# Reviewing a nanobody interface with phosphoribosylglycinamide formyltransferase

The target was a bacterial phosphoribosylglycinamide formyltransferase.

Target sequence: MLNLGFLSSHSGSNVQAIIDNVASGKLRANLCALVSNNSHAFVLERAKKANIPAFHISSHNYADPEKKIIEVFNEHNVNTVILAGYMKKVSADLIHNFSNRVLNIHPALLPKFGGEGMFGSNVHKAVIEAGEKTSGATIHLVTPNYDDGKILNQMTVPVLDNDTPETLAKRVLEIEHILYTDTLIKIANGEILIP

Starting nanobody, numbered sequentially along the chain: QVQLVESGGGSVQAGGSLRLSCAASGTISNISGLGWFRQAPGKEREGVAALHTYGGFTYYADSVKGRFTVSLDNAKNTVYLQMNSLKPEDTALYYCAAILDWLEERLVEKDVDYWGQGTQVTVSA

Computed backbone of the complex, before any changes:
């Protein structure tokens, strides 16, 4: 049984997609806790509306924010950590505390266009400048290093001749919302193995 | 716990260039924003340029856009400010700044967690 704890910094549209799919019965999972390092993040409102325990945990209110995140997730029986637009690197200690069951979504077809500095519009700009005809999103396990963890699932989208980073980003985001749920279903069914 | 050491300041004629460096040390893994503020005589300290150390987004003050470039060498934990087409109004004490949780594309003094001691830049007419 998946017991999900979320880390997210802003709007949390990928979190909302998971919430919606649990509510509809498409995904069987427990939505145990959500943490943001941004007290103004809209994702906190999404969590409250869905009756998910929601917490602002940052360097602003804790000397060791990651220790507090681990405590909160353990108190809420989290067994799987979902990174969704979390604008802070997680440590090896956090990853190991959750038995390496830490997942992230990246808006490119890893291993291409991953690593240092590959976030947000920079990814889509790089894809377009490289002349790629296909892009997409990747769900992977998180390691203490950039985006080099085990790839769990991917979905592709076309790169159109007149794409801007913005139009490509929107197209990728649409499949991101599908991909996280699809991957979690496959993990729950044993089709994708994680630690 | 974070120490910031600036270098590269000096005097230059208008139209010239300088590159500032800031080496970060200590518990730097928690830093998500690195960048530069400046304070001209008689003025408030203002944000100049910064970048997200884990993400790719940047900030530039309107007065420096197109002239200044911020960059990061992760291997050296060093942030740079390349200043081109310098003007007399760029004369200021330049401070390196580190932000532990940099989440919005704004660069304001109250968000800064660690400061360097500053390096003087003087641009003569």
């Amino acid at each position: 049984m998946l017991n999900l704890g979320f880390l997210s910094s802003h709007s949390g549209s990928n979190v909302q997609a998971i919430i919606d799919n649990v509510a509809s019965g498409k995904l069987r999972a427990n939505l145990c806790a959500l943490v943001s390092n941004n007290s103004h993040a809209f994702v906190l409102e999404r969590a409250k509306k869905a009756n998910i325990p929601a917490f602002h945990i940052s360097s602003h209110n804790y000397a060791d924010p990651e220790k507090k995140i681990i405590e909160v997730f353990n108190e809420h029986n989290v067994n799987t950590v979902i990174l969704a637009g979390y604008m802070k690197k997680v440590s090896a200690d956090l990853i190991h505390n959750f038995s390496n069951r830490v997942l992230n979504i990246h808006p490119a077809l890893l291993p291409k266009f991953g690593g240092e500095g590959m976030f947000g519009s920079n990814v889509h700009k790089a894809v377009i400048e490289a002349g790629e005809k296909t892009s997409g999103a990747t769900i992977h396990l998180v390691t203490p290093n950039y985006d080099d963890g085990k790839i769990l699932n991917q979905m592709t989208v076309p790169v159109l001749d007149n794409d801007t980073p913005e139009t490509l980003a929107k197209r990728v985001l649409e499949i991101e919302h599908i991909l996280y749920t699809d991957t979690l279903i496959k993990i729950a069914n044993g089709e994708i193995l994680i630690p | 716990q974070v120490q910031l050491v600036e270098s590269g300041g000096g005097s230059v004629q208008a139209g010239g260039s300088l590159r500032l460096s800031c080496a970060a040390s200590g518990t730097i893994s928690n830093i998500s924003g690195l960048g530069w503020f400046r304070q001209a005589p008689g003025k408030e300290r203002e944000g100049v340029a910064a970048l997200h150390t884990y993400g790719g987004f940047t900030y530039y003050a309107d007065s420096v856009k197109g002239r200044f470039t911020v960059s990061l060498d992760n291997a050296k934990n060093t942030v740079y400010l390349q200043m081109n087409s310098l003007k007399p109004e760029d004369t200021a004490l330049y401070y390196c700044a580190a932000i532990l949780d940099w989440l919005e594309e704004r660069l304001v003094e109250k968000d800064v967690d660690y400061w360097g001691q500053g390096t003087q830049v003087t641009v003569s007419a």

All structures and binding changes described here were computed, and none was measured.

## CDR3 and CDR2 on either side of target Lys88

Round 1 made D101G in CDR3. The binder's Asp101 had formed a salt bridge with target Lys88 and hydrogen bonds with target Asn37 and Ser59, including the serine's backbone. When D101G was introduced, predicted binding declined sharply, and the starting design remained the incumbent, the best design so far. The variant could not be placed reliably on the target, probably because glycine removed a polar anchor.

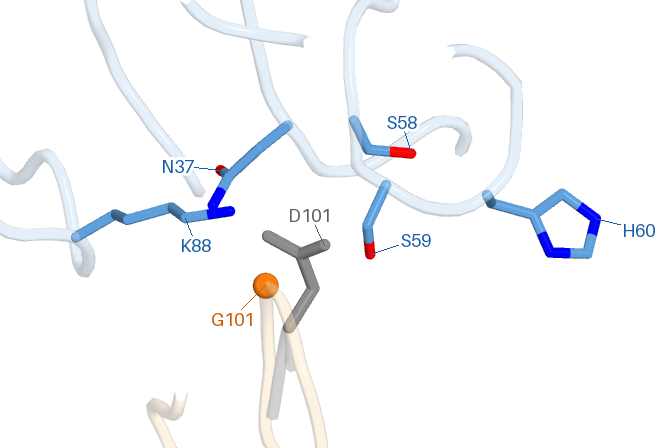
D101G overlaid on the earlier pose, with the old side chain gray, the new residue orange, and target Asn37, Ser59 and Lys88 among those in blue. Only one of the repeated predictions is pictured each time, with dashes for its possible hydrogen bonds; a bond that most other predictions lack is treated as absent in the text.

Round 2 made Y54R in CDR2, where the tyrosine had rested against target Lys88, Lys89, Phe119 and Tyr146. The variant was predicted to be a worse binder than the incumbent and was dropped. No dependable binding geometry emerged. Arginine plausibly suffered both from lacking a ring and from bringing positive charge near two lysines.

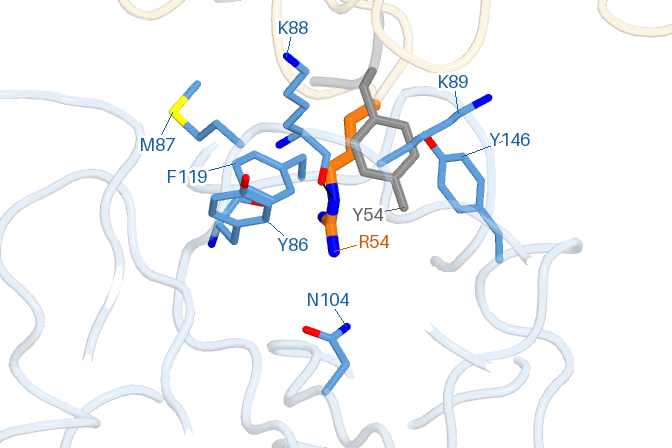
Y54R beside target Lys88, Lys89, Phe119 and Tyr146.

Round 3 made G56Y, replacing a CDR2 glycine whose backbone had hydrogen-bonded to target Asn122. Relative to the incumbent, G56Y made the nanobody a better predicted binder, and it was kept. Tyr56 lay against target Met87 and Phe119, and the backbone of binder Asn30, in CDR1, gained a hydrogen bond to target Lys88. A side chain here probably covered surface that glycine could not reach.

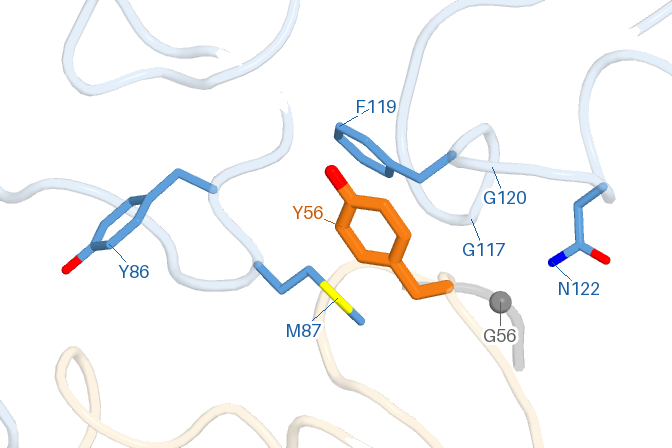
G56Y near target Met87, Phe119 and Asn122.

Round 4 made L100K in CDR3. The leucine had contacted target Ser59 while its backbone hydrogen-bonded to target Lys88. With this substitution, computed affinity fell, so leucine stayed. Lys100 still met Ser59, but the backbone bond disappeared, as did the hydrogen bonds from binder Asn30 to Lys88 and from binder His52 to target Met87. Leucine's shape may have helped seat the loop, and repulsion from Lys88 could have added to the cost.

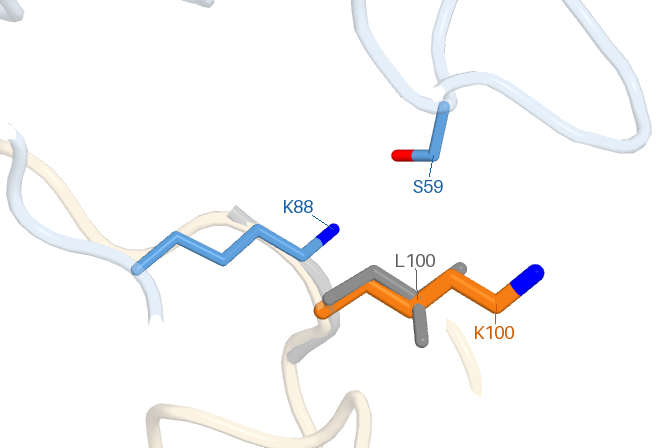
L100K with target Ser59 and Lys88.

Round 5 combined G55Q in CDR2 with D101E in CDR3. Binder Gly55 had only grazed target Gly117, Phe119 and Asn122, while Asp101 had held target Asn37, Ser59 and Lys88. The double variant outperformed the incumbent in the prediction and replaced it.

Gln55 settled against target Met87 and Phe119. Glu101 kept the aspartate's polar bonds and also reached target Ser58 and His60. Meanwhile, binder Tyr56 moved from Met87 and Phe119 to target Glu116. Either longer side chain could have improved the fit, and their contributions could not be separated.

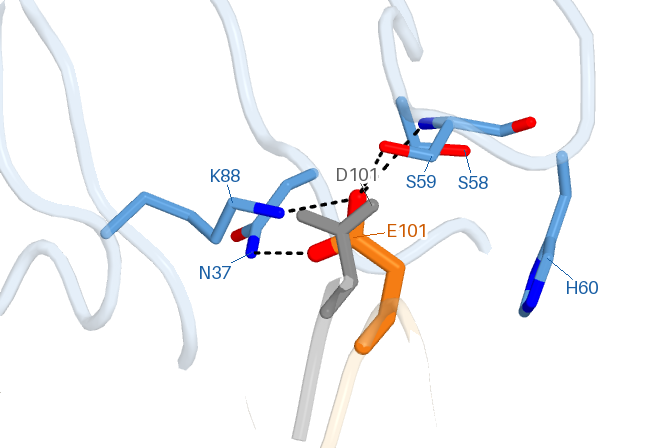
D101E among target Asn37, Ser58, Ser59, His60 and Lys88.

## The surface around target Met87

Round 6 made E104V at a CDR3 position that had only brushed target His10. The modelled mutant looked like a large step backward and was discarded. Val104 scarcely reached target Met87, while binder Leu103 lost its contact with Met87 and binder Asn30 came away from target Ser59. The glutamate's own contacts did not explain so large a penalty, which suggested an indirect role in shaping the loop.

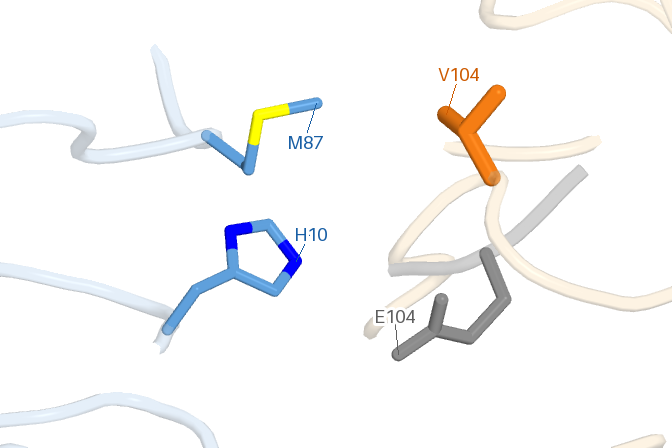
E104V with target His10 and Met87.

Round 7 made Y54I in CDR2, where the tyrosine then lay against target Lys88, Lys89 and Tyr146. When Y54I entered the incumbent, predicted binding declined, and tyrosine was retained. Ile54 kept both lysine contacts but missed Tyr146, and binder Leu103 lost target Met87. Hydrophobicity alone seemed insufficient, perhaps because a short, branched side chain could not span the site as a ring did.

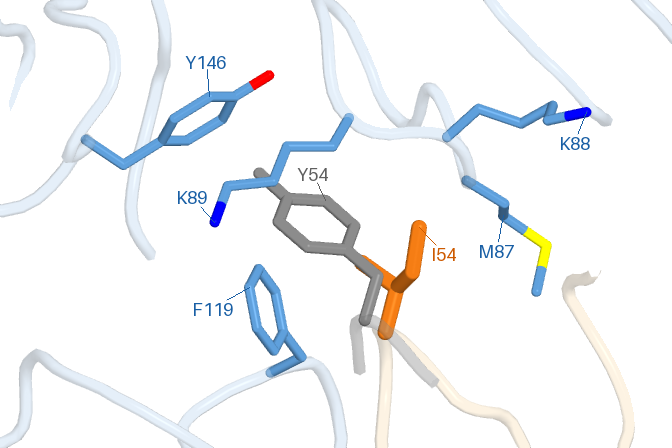
Y54I beside target Lys88, Lys89 and Tyr146.

Round 8 made H52L in CDR2. The histidine had originally hydrogen-bonded to the backbone of target Met87 but by then only skimmed that residue. The variant was a far worse predicted binder than the incumbent and was rejected. Leu52 was equally peripheral, yet binder Gln55 and Phe57 both lost Met87, and binder Asn30 lost its bond to target Lys88. His52 may therefore have served to position its neighbours.

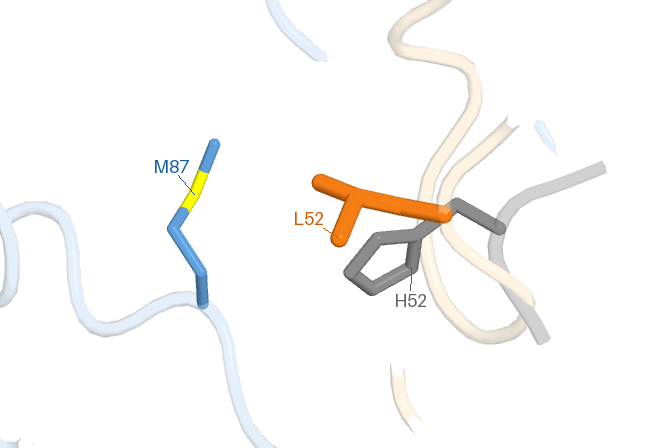
H52L next to target Met87.

## CDR2 along target Glu116, Tyr146 and Met87

Round 9 made Y56L. The binder's tyrosine had hydrogen-bonded to target Glu116 and leaned on both it and Gly117. Relative to the incumbent, Y56L gave a roughly equivalent predicted binder and was not adopted. Leu56 kept contact with Glu116 without the hydrogen bond, and binder Gln55 lost target Met87. Neither the ring nor its hydroxyl appeared essential here.

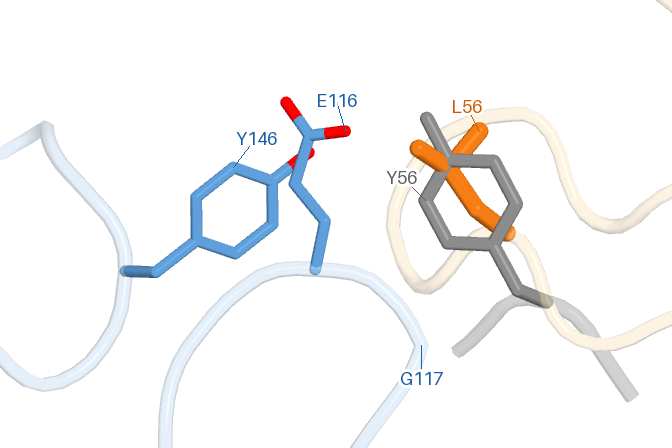
Y56L near target Glu116, Gly117 and Tyr146.

Round 10 made Y54F, removing the hydroxyl from the binder ring that sat against target Lys88, Lys89 and Tyr146. Through this substitution, computed affinity rose, and the variant became the incumbent. Phe54 touched the same residues, so the contacts did not explain the gain. Possibly the hydroxyl had been partly shielded from water without a hydrogen bond to repay the cost.

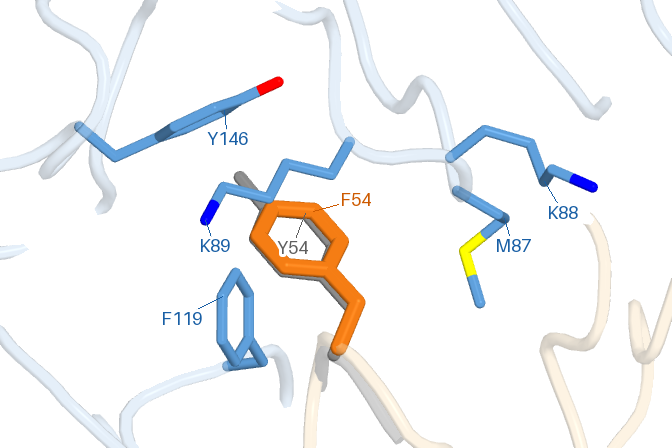
Y54F with target Lys88, Lys89 and Tyr146.

Round 11 made F57V, shrinking a CDR2 side chain that had covered target Met87. In the prediction, the variant underperformed the incumbent by a wide margin, so phenylalanine stayed. Val57 hardly reached Met87, and binder Asn30 lost target Ser59 and Lys88. New contacts from binder Glu104 to target His10 and Met87 did not compensate. Methionine often pairs well with aromatic rings, and valine was probably too small to stand in.

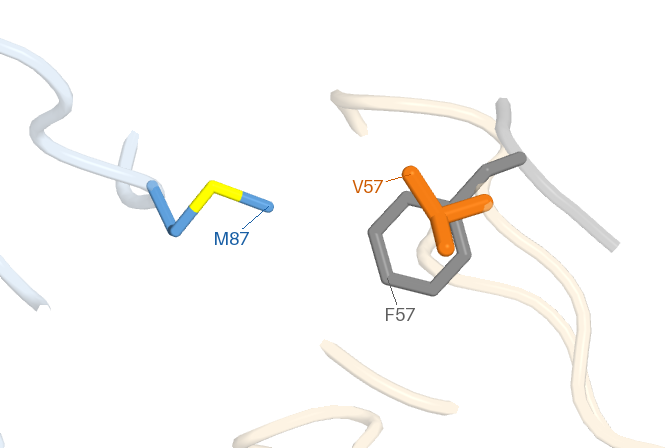
F57V beside target Met87.

## CDR3 along target Ser59, His60 and His10

Round 12 made L100H. The binder's leucine had touched target Ser59 and His60, with a backbone hydrogen bond to target Lys88. As modelled, the mutant looked like a major setback and was dropped. His100 retained only Ser59, binder Asp113 lost its hydrogen bond to His60, and binder Asn30 lost Ser59 and Lys88. As with lysine, a more polar, differently shaped residue seemed to unsettle the surrounding bonds.

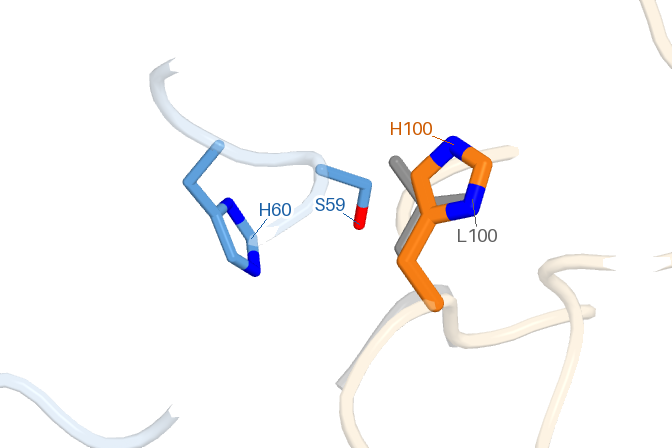
L100H with target Ser59 and His60.

Round 13 paired L100I with L103I. Binder Leu100 had the contacts just described, while Leu103 had rested on target Asn38 and Met87 and hydrogen-bonded through its backbone to target His10. When both were introduced, predicted binding declined steeply, and the incumbent stood. The complex was too uncertain to assign contacts. Branching closer to the backbone may have distorted CDR3, though neither substitution could be blamed individually.

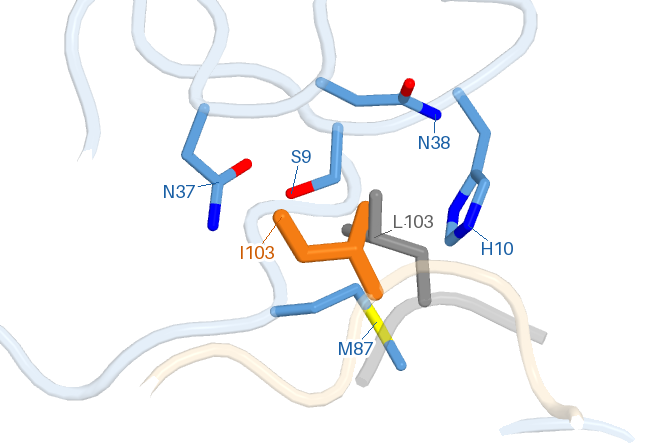
L103I near target His10, Asn38 and Met87.

## The stretch from target Tyr86 to Lys89

Round 14 made Q55R in CDR2, where the glutamine had lain against target Met87 and Phe119. Relative to the incumbent, Q55R made a better predicted binder and was carried forward. Arg55 kept Phe119 and hydrogen-bonded to the backbone of target Tyr86, while binder Phe54 picked up Met87. Arginine's length likely let it donate to a backbone carbonyl while staying against the aromatic ring.

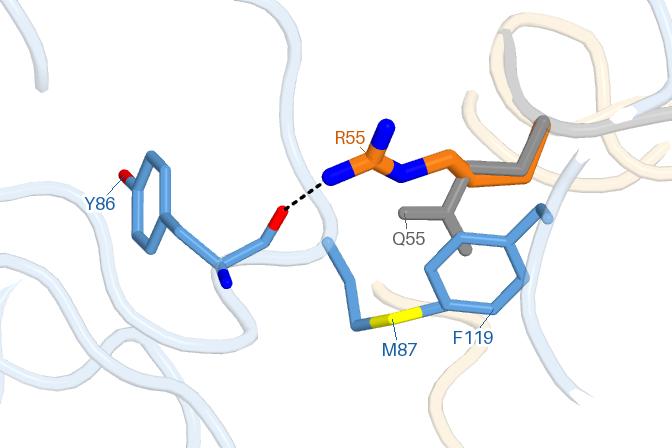
Q55R with target Tyr86, Met87 and Phe119.

Round 15 combined F54G and R55K. The binder's Phe54 had contacted target Met87, Lys88, Lys89 and Tyr146, and its Arg55 had engaged target Tyr86 and Phe119. The variant was expected to bind worse than the incumbent and was set aside.

Gly54 made only glancing contact with Lys89 and Tyr146. Lys55 turned to target Glu116 and Tyr146 and formed a backbone-to-backbone hydrogen bond with target Gly117. This rearrangement apparently failed to replace what the ring and the arginine had supplied together.

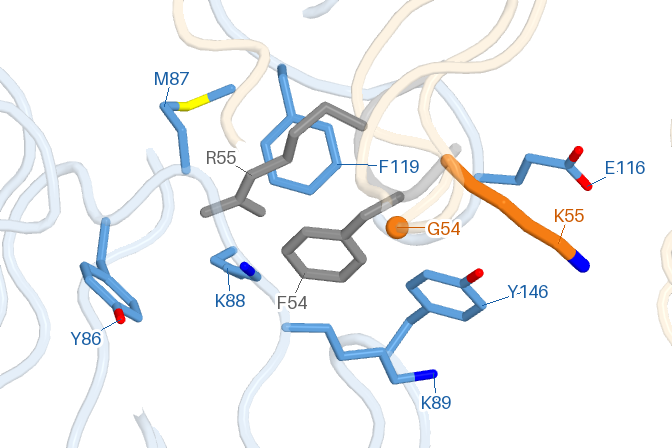
R55K and F54G among target Tyr86, Lys89, Glu116, Phe119 and Tyr146.

Round 16 combined F54G with L100D, removing the same ring along with the CDR3 leucine that had met target Ser59, His60 and Lys88. With these substitutions, computed affinity fell greatly, and neither was kept. Gly54 merely brushed target Tyr146, Asp100 kept only Ser59, and binder Arg55 left target Tyr86 and Phe119 for Glu116. Losing nonpolar bulk in both loops was a plausible cause, although each substitution's share remained unknown.

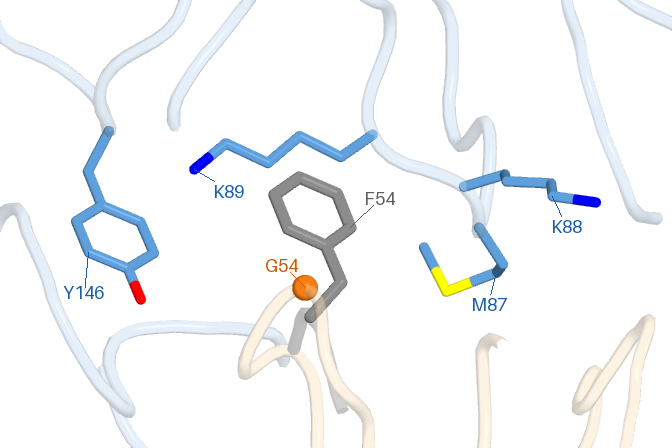
F54G beside target Met87, Lys88, Lys89 and Tyr146.

## The edges at target His10 and Glu116

Round 17 made E104G in CDR3, where the glutamate had only marginal contact with target His10. The variant underperformed the incumbent in the prediction, so glutamate stayed. Gly104 had no persistent contact with the target, and binder Phe54 and Leu103 lost target Met87, although binder His52 gained it. Valine at position 104 had also cost Leu103 that contact, supporting the inference that Glu104 helped organize CDR3.

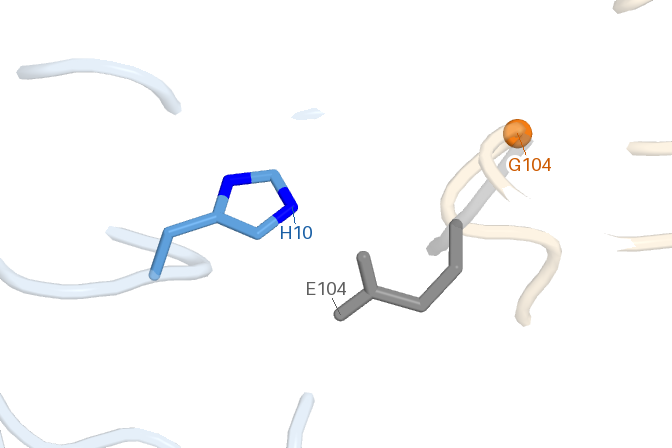
E104G near target His10.

Round 18 made Y56R in CDR2, replacing the tyrosine that had touched and hydrogen-bonded to target Glu116. In predicted binding, the mutant looked like a wash, and the incumbent was unchanged. Arg56 formed a salt bridge with Glu116 and contacted target Gly117, while binder Phe54 lost target Met87. The charge pair may have been too exposed to add much, consistent with a position that had also accepted leucine.

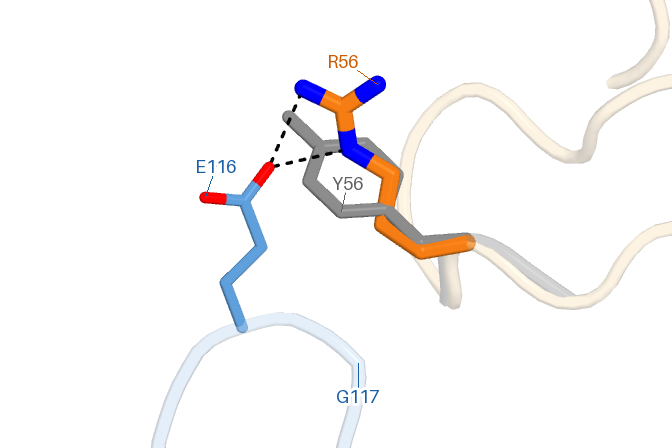
Y56R with target Glu116 and Gly117.

## The interface as a whole

The best design was the incumbent from round 14, which differed from the start by Y54F, G55R, G56Y and D101E. It was predicted to bind far better than the starting nanobody, and its interface was modelled with confidence.

Final sequence: QVQLVESGGGSVQAGGSLRLSCAASGTISNISGLGWFRQAPGKEREGVAALHTFRYFTYYADSVKGRFTVSLDNAKNTVYLQMNSLKPEDTALYYCAAILEWLEERLVEKDVDYWGQGTQVTVSA

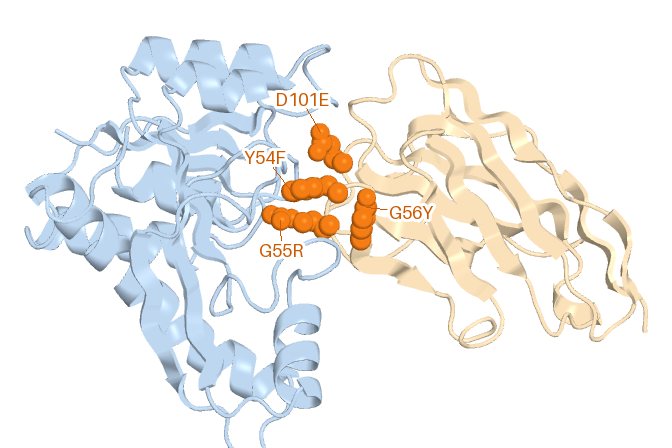
The final complex, with the target pale blue, the binder pale orange and side chains that differ from the start as orange spheres.

In CDR3, the predictions favored an acidic anchor at position 101, bonded to target Asn37, Ser59 and Lys88. Glutamate served there, although it was never compared with aspartate in isolation. They also favored keeping Leu100 against target Ser59 and His60, and Leu103 against target Asn38 and Met87, though Leu103 was changed only as part of a pair.

In CDR2, they favored phenylalanine at 54 against target Lys88, Lys89 and Tyr146, arginine at 55 reaching the backbone of target Tyr86, and a large aromatic residue at 57 over target Met87. Position 56 was more permissive: tyrosine improved on glycine, and leucine and arginine later did about as well as tyrosine.

The predictions argued against stripping the side chain from binder position 101, giving up the rings at 54 or 57, placing polar or charged residues at 100, or turning Leu100 and Leu103 into isoleucines together. They also favored leaving binder His52 and Glu104 alone, since every replacement tried lowered predicted binding even though those residues made little contact with the target.